Q: What surface does this nanobody cover on its target, a MazF family toxin component of a toxin-antitoxin system?

The target sequence is: MDIKLKEIDKDTLEVGDVVGIARKVSYGWGLSFRHQLIIPAKITRITPKRTKFFTDKFGEHDKKEIFYECDGDAGNENYLAKSFKCLSDGIYELSELKRKDRISAISDEDLPEVAEHMKTMMKILEKYKEK

The starting nanobody is: EVQLVESGGGLVQPGGSLRLSCTASGMDVGYFDTGWYRQAPGNQRELAATILVNGFIIYADSVKGRFTISRDKNTVYLQMNSLKPEDTAVYYCHLGDWFSSDDGYDYWGQGTQVTVSS

This is the structural model for those sequences.
């Protein structure tokens, strides 16, 4: 339930080590969701003075950037962030289907399955309809 | 560099049991959705069992009640009871990301053969 991310002591890192990189999930007007993506990245280079760290996913990182252990807590943080992103992206895609008048084009074969999944989702969301 | 080492496969009589293990090095398996897929000759690879990061467990209908998946920090287990000839397959350990089917985040074991034969 409570997620406790663990910072890696950068003095212990070596090339080849995997670290977790946090990235915000945005949802309109500059807001960020309360959980962040924790993206695993491999250290590819560390400068001799250890002032710069490089990863395969993001290239150069500032010395101030926090690297996290990719443990179960990082996995849970990432999972919740991705779940929100899936919901947010899905809402956008459904709004686009509606705006383009593509909902009526759903086939007779697919329509009942889509409706059943929607019904299940809306049952869960019912409690959030109140202010 | 994540490496997966599978073990526990083999030949067993119908009704027998096997316990598969998959040990990861380099990362905690708790970061991933972890599980077992299987592939019989001529068939597509199919899910047998998975534990999601949040602890939720999914079993294929064909193994439900007979297989039990579990994990610790670096190892995923599959206890396989009441084995049947149709369980014969190569079993693959998989560490993946729930939303990503991109191969860039997926790790697969080499496979271990399970053969159920009289």

A: It covers a helical face from target A74 to C86, the acidic loop E69 to D71, and strand residues V18, I38 and P40. The binder's CDR1 lies where these meet, while CDR2 and much of CDR3 follow the helix. All structures and binding changes here are a model's predictions, not laboratory observations.

Q: How does the first trial, L52K+F99A in the binder, fare?

A: It ranks better and becomes the template, the design that further substitutions build on. Neither leucine nor lysine at CDR2 position 52 keeps steady contact with the target. In CDR3, alanine gives up the packing of F99 against target K82, S83 and C86, so the contacts do not explain the gain.

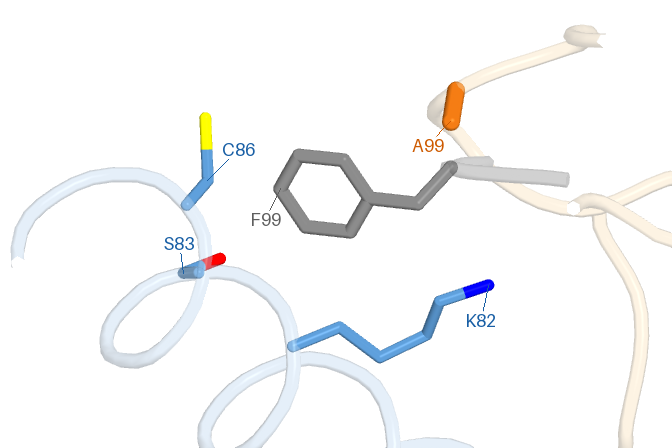
F99A beside target K82, S83 and C86, with the old side chain gray, the new one orange and target residues blue. Throughout, dashed lines are the polar contacts of just the one model drawn; the description keeps to bonds found in a majority of the models.

Q: What about G30K+Y31I in CDR1?

A: The pair ranks far worse. Binder G30 only grazes the target, but Y31 rests against target P40, C70, A74 and G75, hydrogen bonding to N78 and the I38 backbone. The variant cannot be placed reliably, so loss of that ring is only a possible cause.

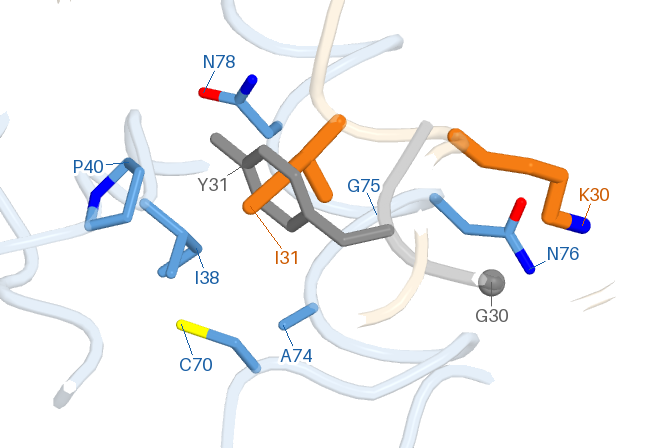
Y31I+G30K with target I38, P40, C70, A74, G75 and N78.

Q: And G30D+V53I?

A: The calculation strongly disfavors it, leaving its placement uncertain. Aspartate might be repelled by nearby target D71, or isoleucine might crowd the spot where V53 of CDR2 meets target G75 and Y79.

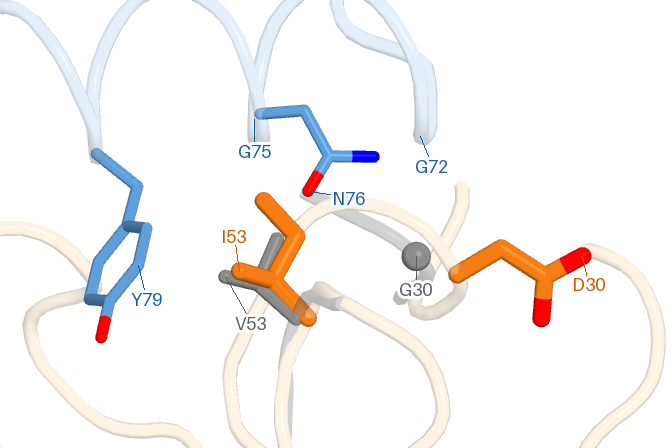
V53I+G30D, overlaid on the template's pose, near target G72, G75, N76 and Y79.

Q: What does D28Q+Y31F do?

A: It is predicted to bind more tightly, and both substitutions are carried forward. Binder Q28 stays against target D71 without aspartate's negative charge and adds a hydrogen bond to E69, plausibly suiting this acidic loop. Binder F31 loses tyrosine's hydrogen bonds but keeps a ring against the largely nonpolar patch of target I38, P40, C70, A74 and G75. Either change could account for the gain.

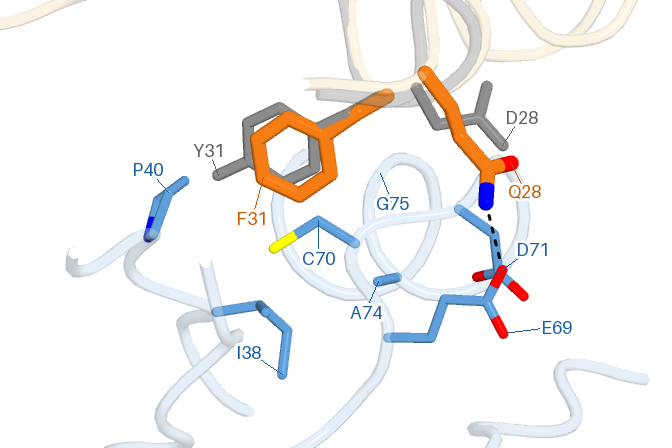
Y31F+D28Q with target I38, P40, E69, C70, D71, A74 and G75.

Q: How does F31M compare with that template?

A: It ranks worse. Methionine reaches most of the same patch but misses target A74, and binder V53 shifts from target Y79 to N76. Despite new contacts from binder Q28 and F32, a flexible chain seems to fill this site less well than a flat ring.

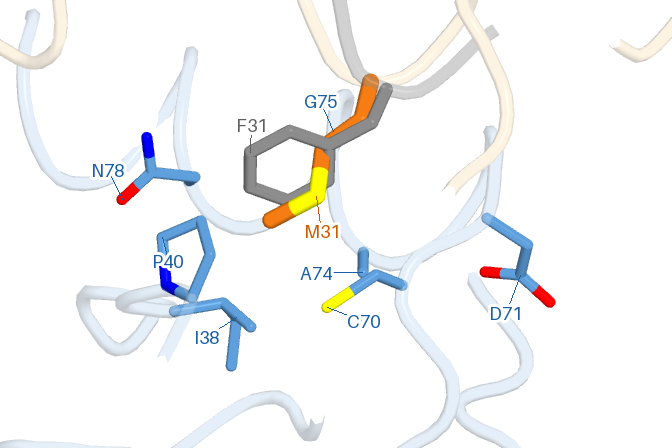
F31M among target I38, P40, C70, A74 and G75.

Q: What happens with Q28E+N54D?

A: This is predicted to destabilize the complex. Binder E28 hydrogen bonds to the backbone of target C70 and G72, but loses the bond to E69 and brings a negative charge close to D71. That may outweigh the new packing of CDR2's D54 on target Y79 and a salt bridge from binder D103 to target K82.

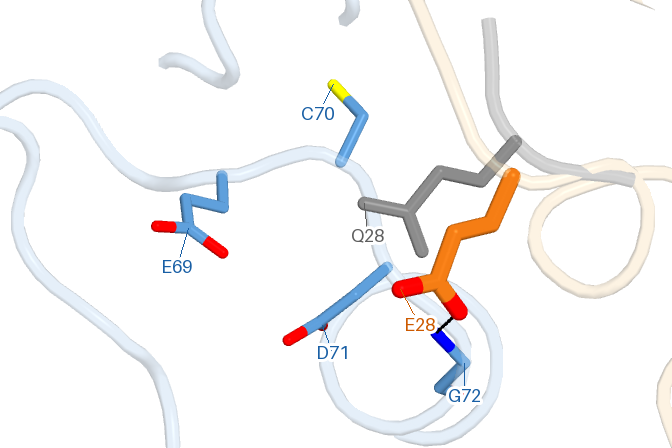
Q28E beside target E69, C70, D71 and G72.

Q: And G26K, in CDR1?

A: The ranking is essentially unchanged, so the template keeps glycine. G26 only brushes target V18, and lysine extends that faint contact to G16 and D17. The position appears peripheral.

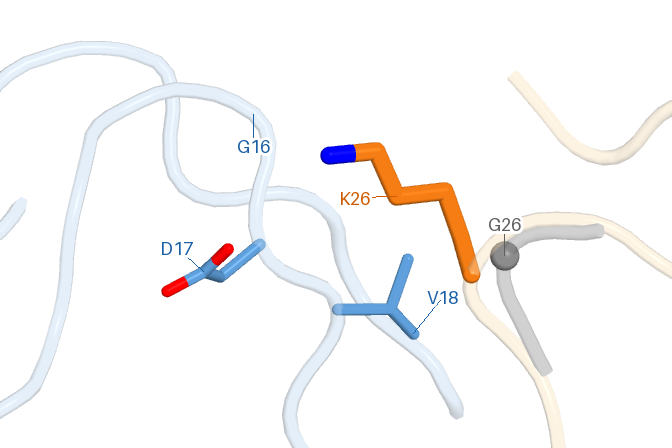
G26K near target G16, D17 and V18.

Q: What comes of M27F+G30N+F31N?

A: It ranks far worse. In the template, M27 lies against target V18, P40 and C70, sharing a hydrophobic surface with binder F31. Enlarging one while making the other small and polar could spoil that fit, though there is no dependable structure to confirm it.

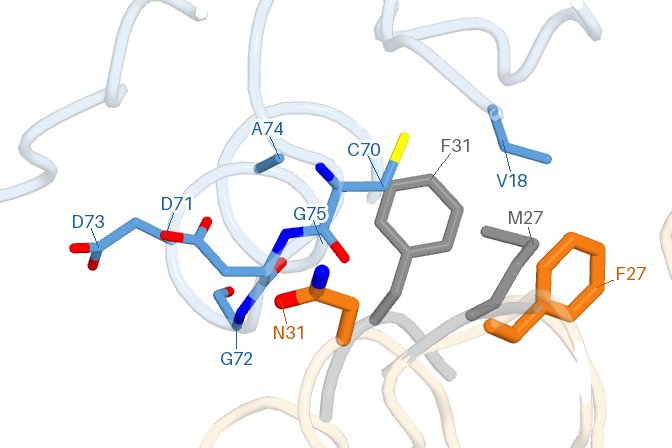
F31N+M27F, overlaid on the template's pose, with target V18 and C70 through G75.

Q: How about Q28F alone?

A: Weaker binding is predicted. Phenylalanine still touches target D71, and its backbone hydrogen bonds to that of C70. The ring cannot replace glutamine's hydrogen bond to target E69, which may be the cost.

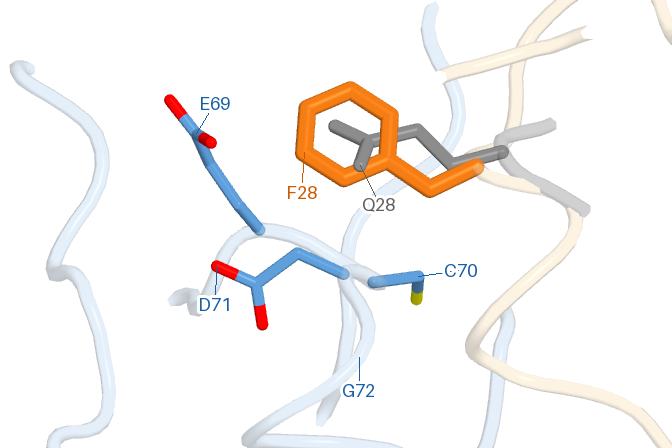
Q28F beside target E69, C70, D71 and G72.

Q: Where does G26E+F31L+Y105S rank?

A: Far worse than the template, with no trustworthy binding geometry. It removes the rings of both F31 and CDR3's Y105, which lean on target P40, and adds a charge near target V18. Lost packing is a plausible cause, but the effects cannot be separated.

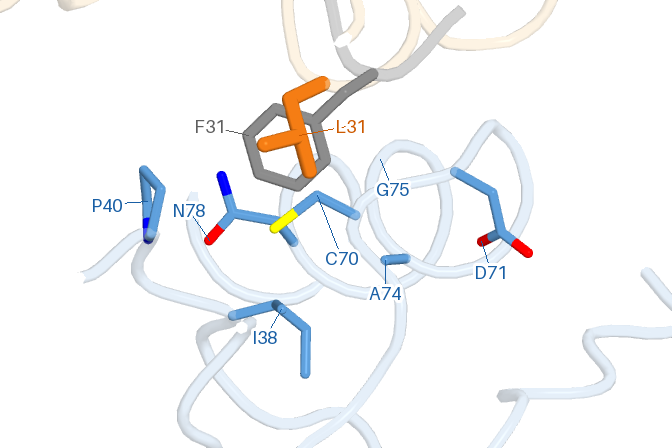
F31L among target I38, P40, C70, A74 and G75.

Q: What about Q28L+Y105L?

A: It is predicted to bind much more weakly. Binder L105 still meets target P40, while L28 lies along target E69, C70 and D71 without glutamine's hydrogen bond. Binder M27 also loses touch with target C70. A greasy side chain may be a poor partner for this charged loop.

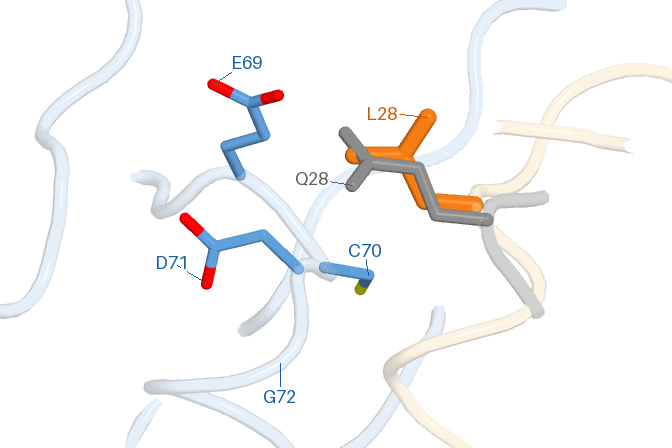
Q28L with target E69, C70, D71 and G72.

Q: And Q28I?

A: This substitution is strongly disfavored by the calculation. Isoleucine keeps the contact with target D71 but loses the bond to E69, and its branching near the backbone may fit awkwardly. New contacts from binder V53, N54 and D103 along the target helix do not compensate.

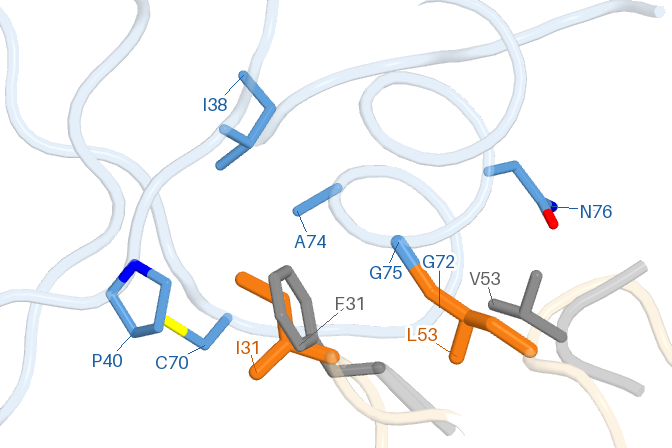
Q28I next to target E69, C70, D71 and G72.

Q: How does G30D+N54F+D97G fare?

A: It ranks far worse, and how it would dock is unclear. It removes the acid through which binder D97 pairs with target K82, adds one near target D71, and puts a bulky ring where binder N54 only skims target N76 and Y79. Any of these could contribute.

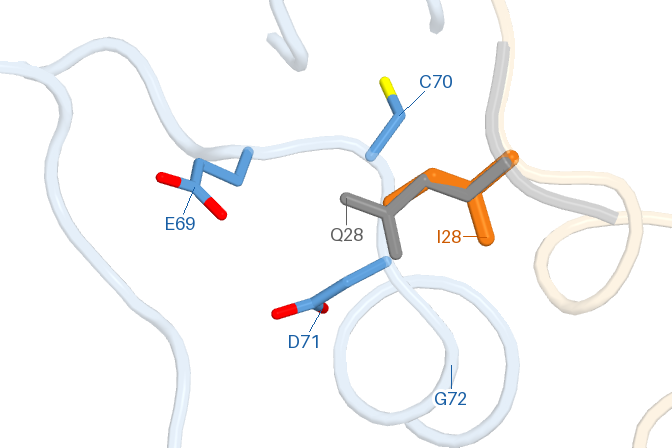

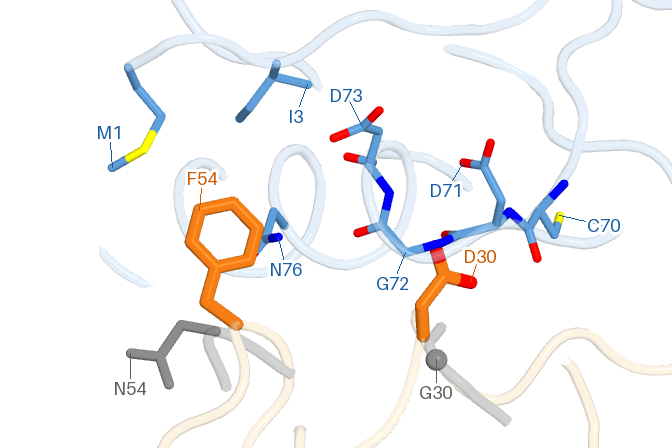

N54F+G30D, overlaid on the template's pose, with target M1, I3, D71, G72 and N76.

Q: What does T34S+W98Y+G104E do?

A: It is predicted to stabilize the complex and becomes the template. In CDR3, W98 lies against target Y79 and C86, whereas Y98 meets Y79 and K82. Binder E104 forms a salt bridge with that lysine, which glycine hardly reaches. CDR1 position 34 has no lasting target contact either way. The charge pairing is an appealing explanation, but this trial does not isolate it.

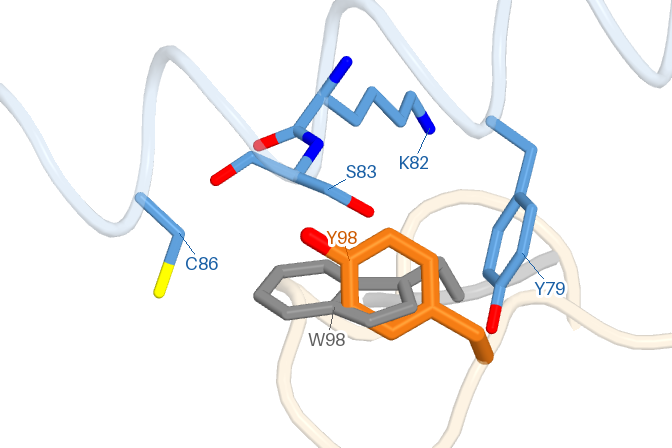
W98Y with target Y79, K82, S83 and C86.

Q: And A99F?

A: The calculation favors it, and it is kept. Where alanine makes no steady contact, the restored ring settles against target Y79, K82 and S83. Binder Y98 gains a hydrogen bond to the target G75 backbone and contact with N78, while binder D97 loses its salt bridge to target K82. Covering more of the helix probably helps. The earlier gain from L52K+F99A may therefore have come from the lysine, or the ring's value may depend on its neighbors.

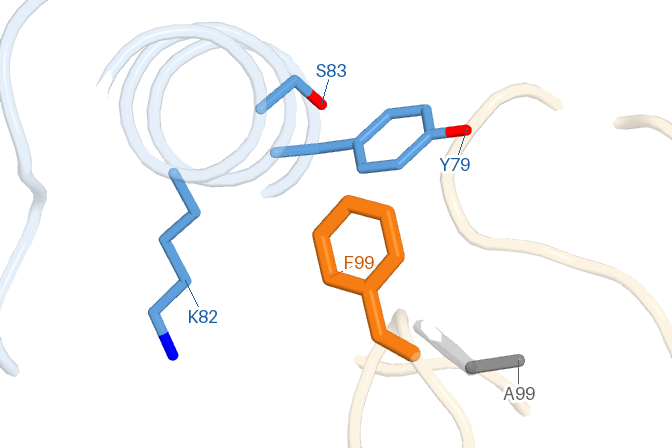
A99F beside target Y79, K82 and S83.

Q: Which design is best overall?

A: The one carrying D28Q+Y31F+T34S+L52K+W98Y+G104E, with the original F99 restored. It ranks far better than the start, and its interface is predicted with confidence.

Its sequence is: EVQLVESGGGLVQPGGSLRLSCTASGMQVGFFDSGWYRQAPGNQRELAATIKVNGFIIYADSVKGRFTISRDKNTVYLQMNSLKPEDTAVYYCHLGDYFSSDDEYDYWGQGTQVTVSS

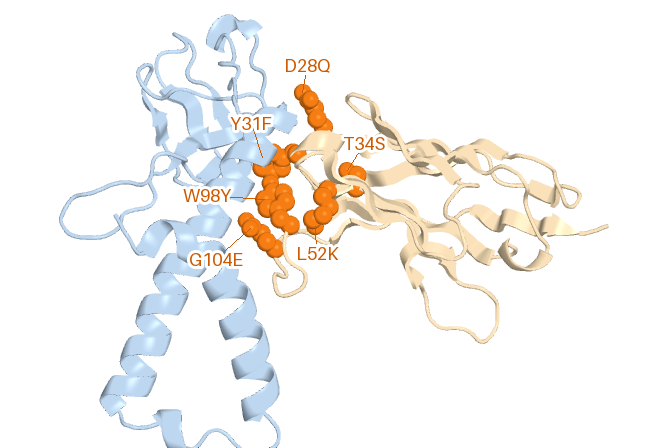
The whole final complex, with the target pale blue, the binder pale orange and side chains that differ from the start as orange spheres.

Q: What does this target want from a binder?

A: In CDR1, the predictions favor hydrophobic coverage around target P40 and C70, from phenylalanine at binder position 31 alongside M27, with CDR3's Y105 nearby. At binder position 28 they favor neutral, polar glutamine beside the acidic loop. Its hydrogen bond to target E69 is absent from the final model, so that bond may not be the whole reason.

Along the helix, the favored design sets binder V53 against target G75 and Y79, aromatic rings at binder positions 98 and 99 against target Y79 and K82, and an acid at binder position 104 opposite that lysine.

The predictions argue against hydrophobic residues at binder position 28, probably against acids there too, and against nonaromatic replacements at 31. Every variant replacing binder G30 also ranks far worse, but always with other substitutions, so keeping that glycine is a precaution rather than an established requirement.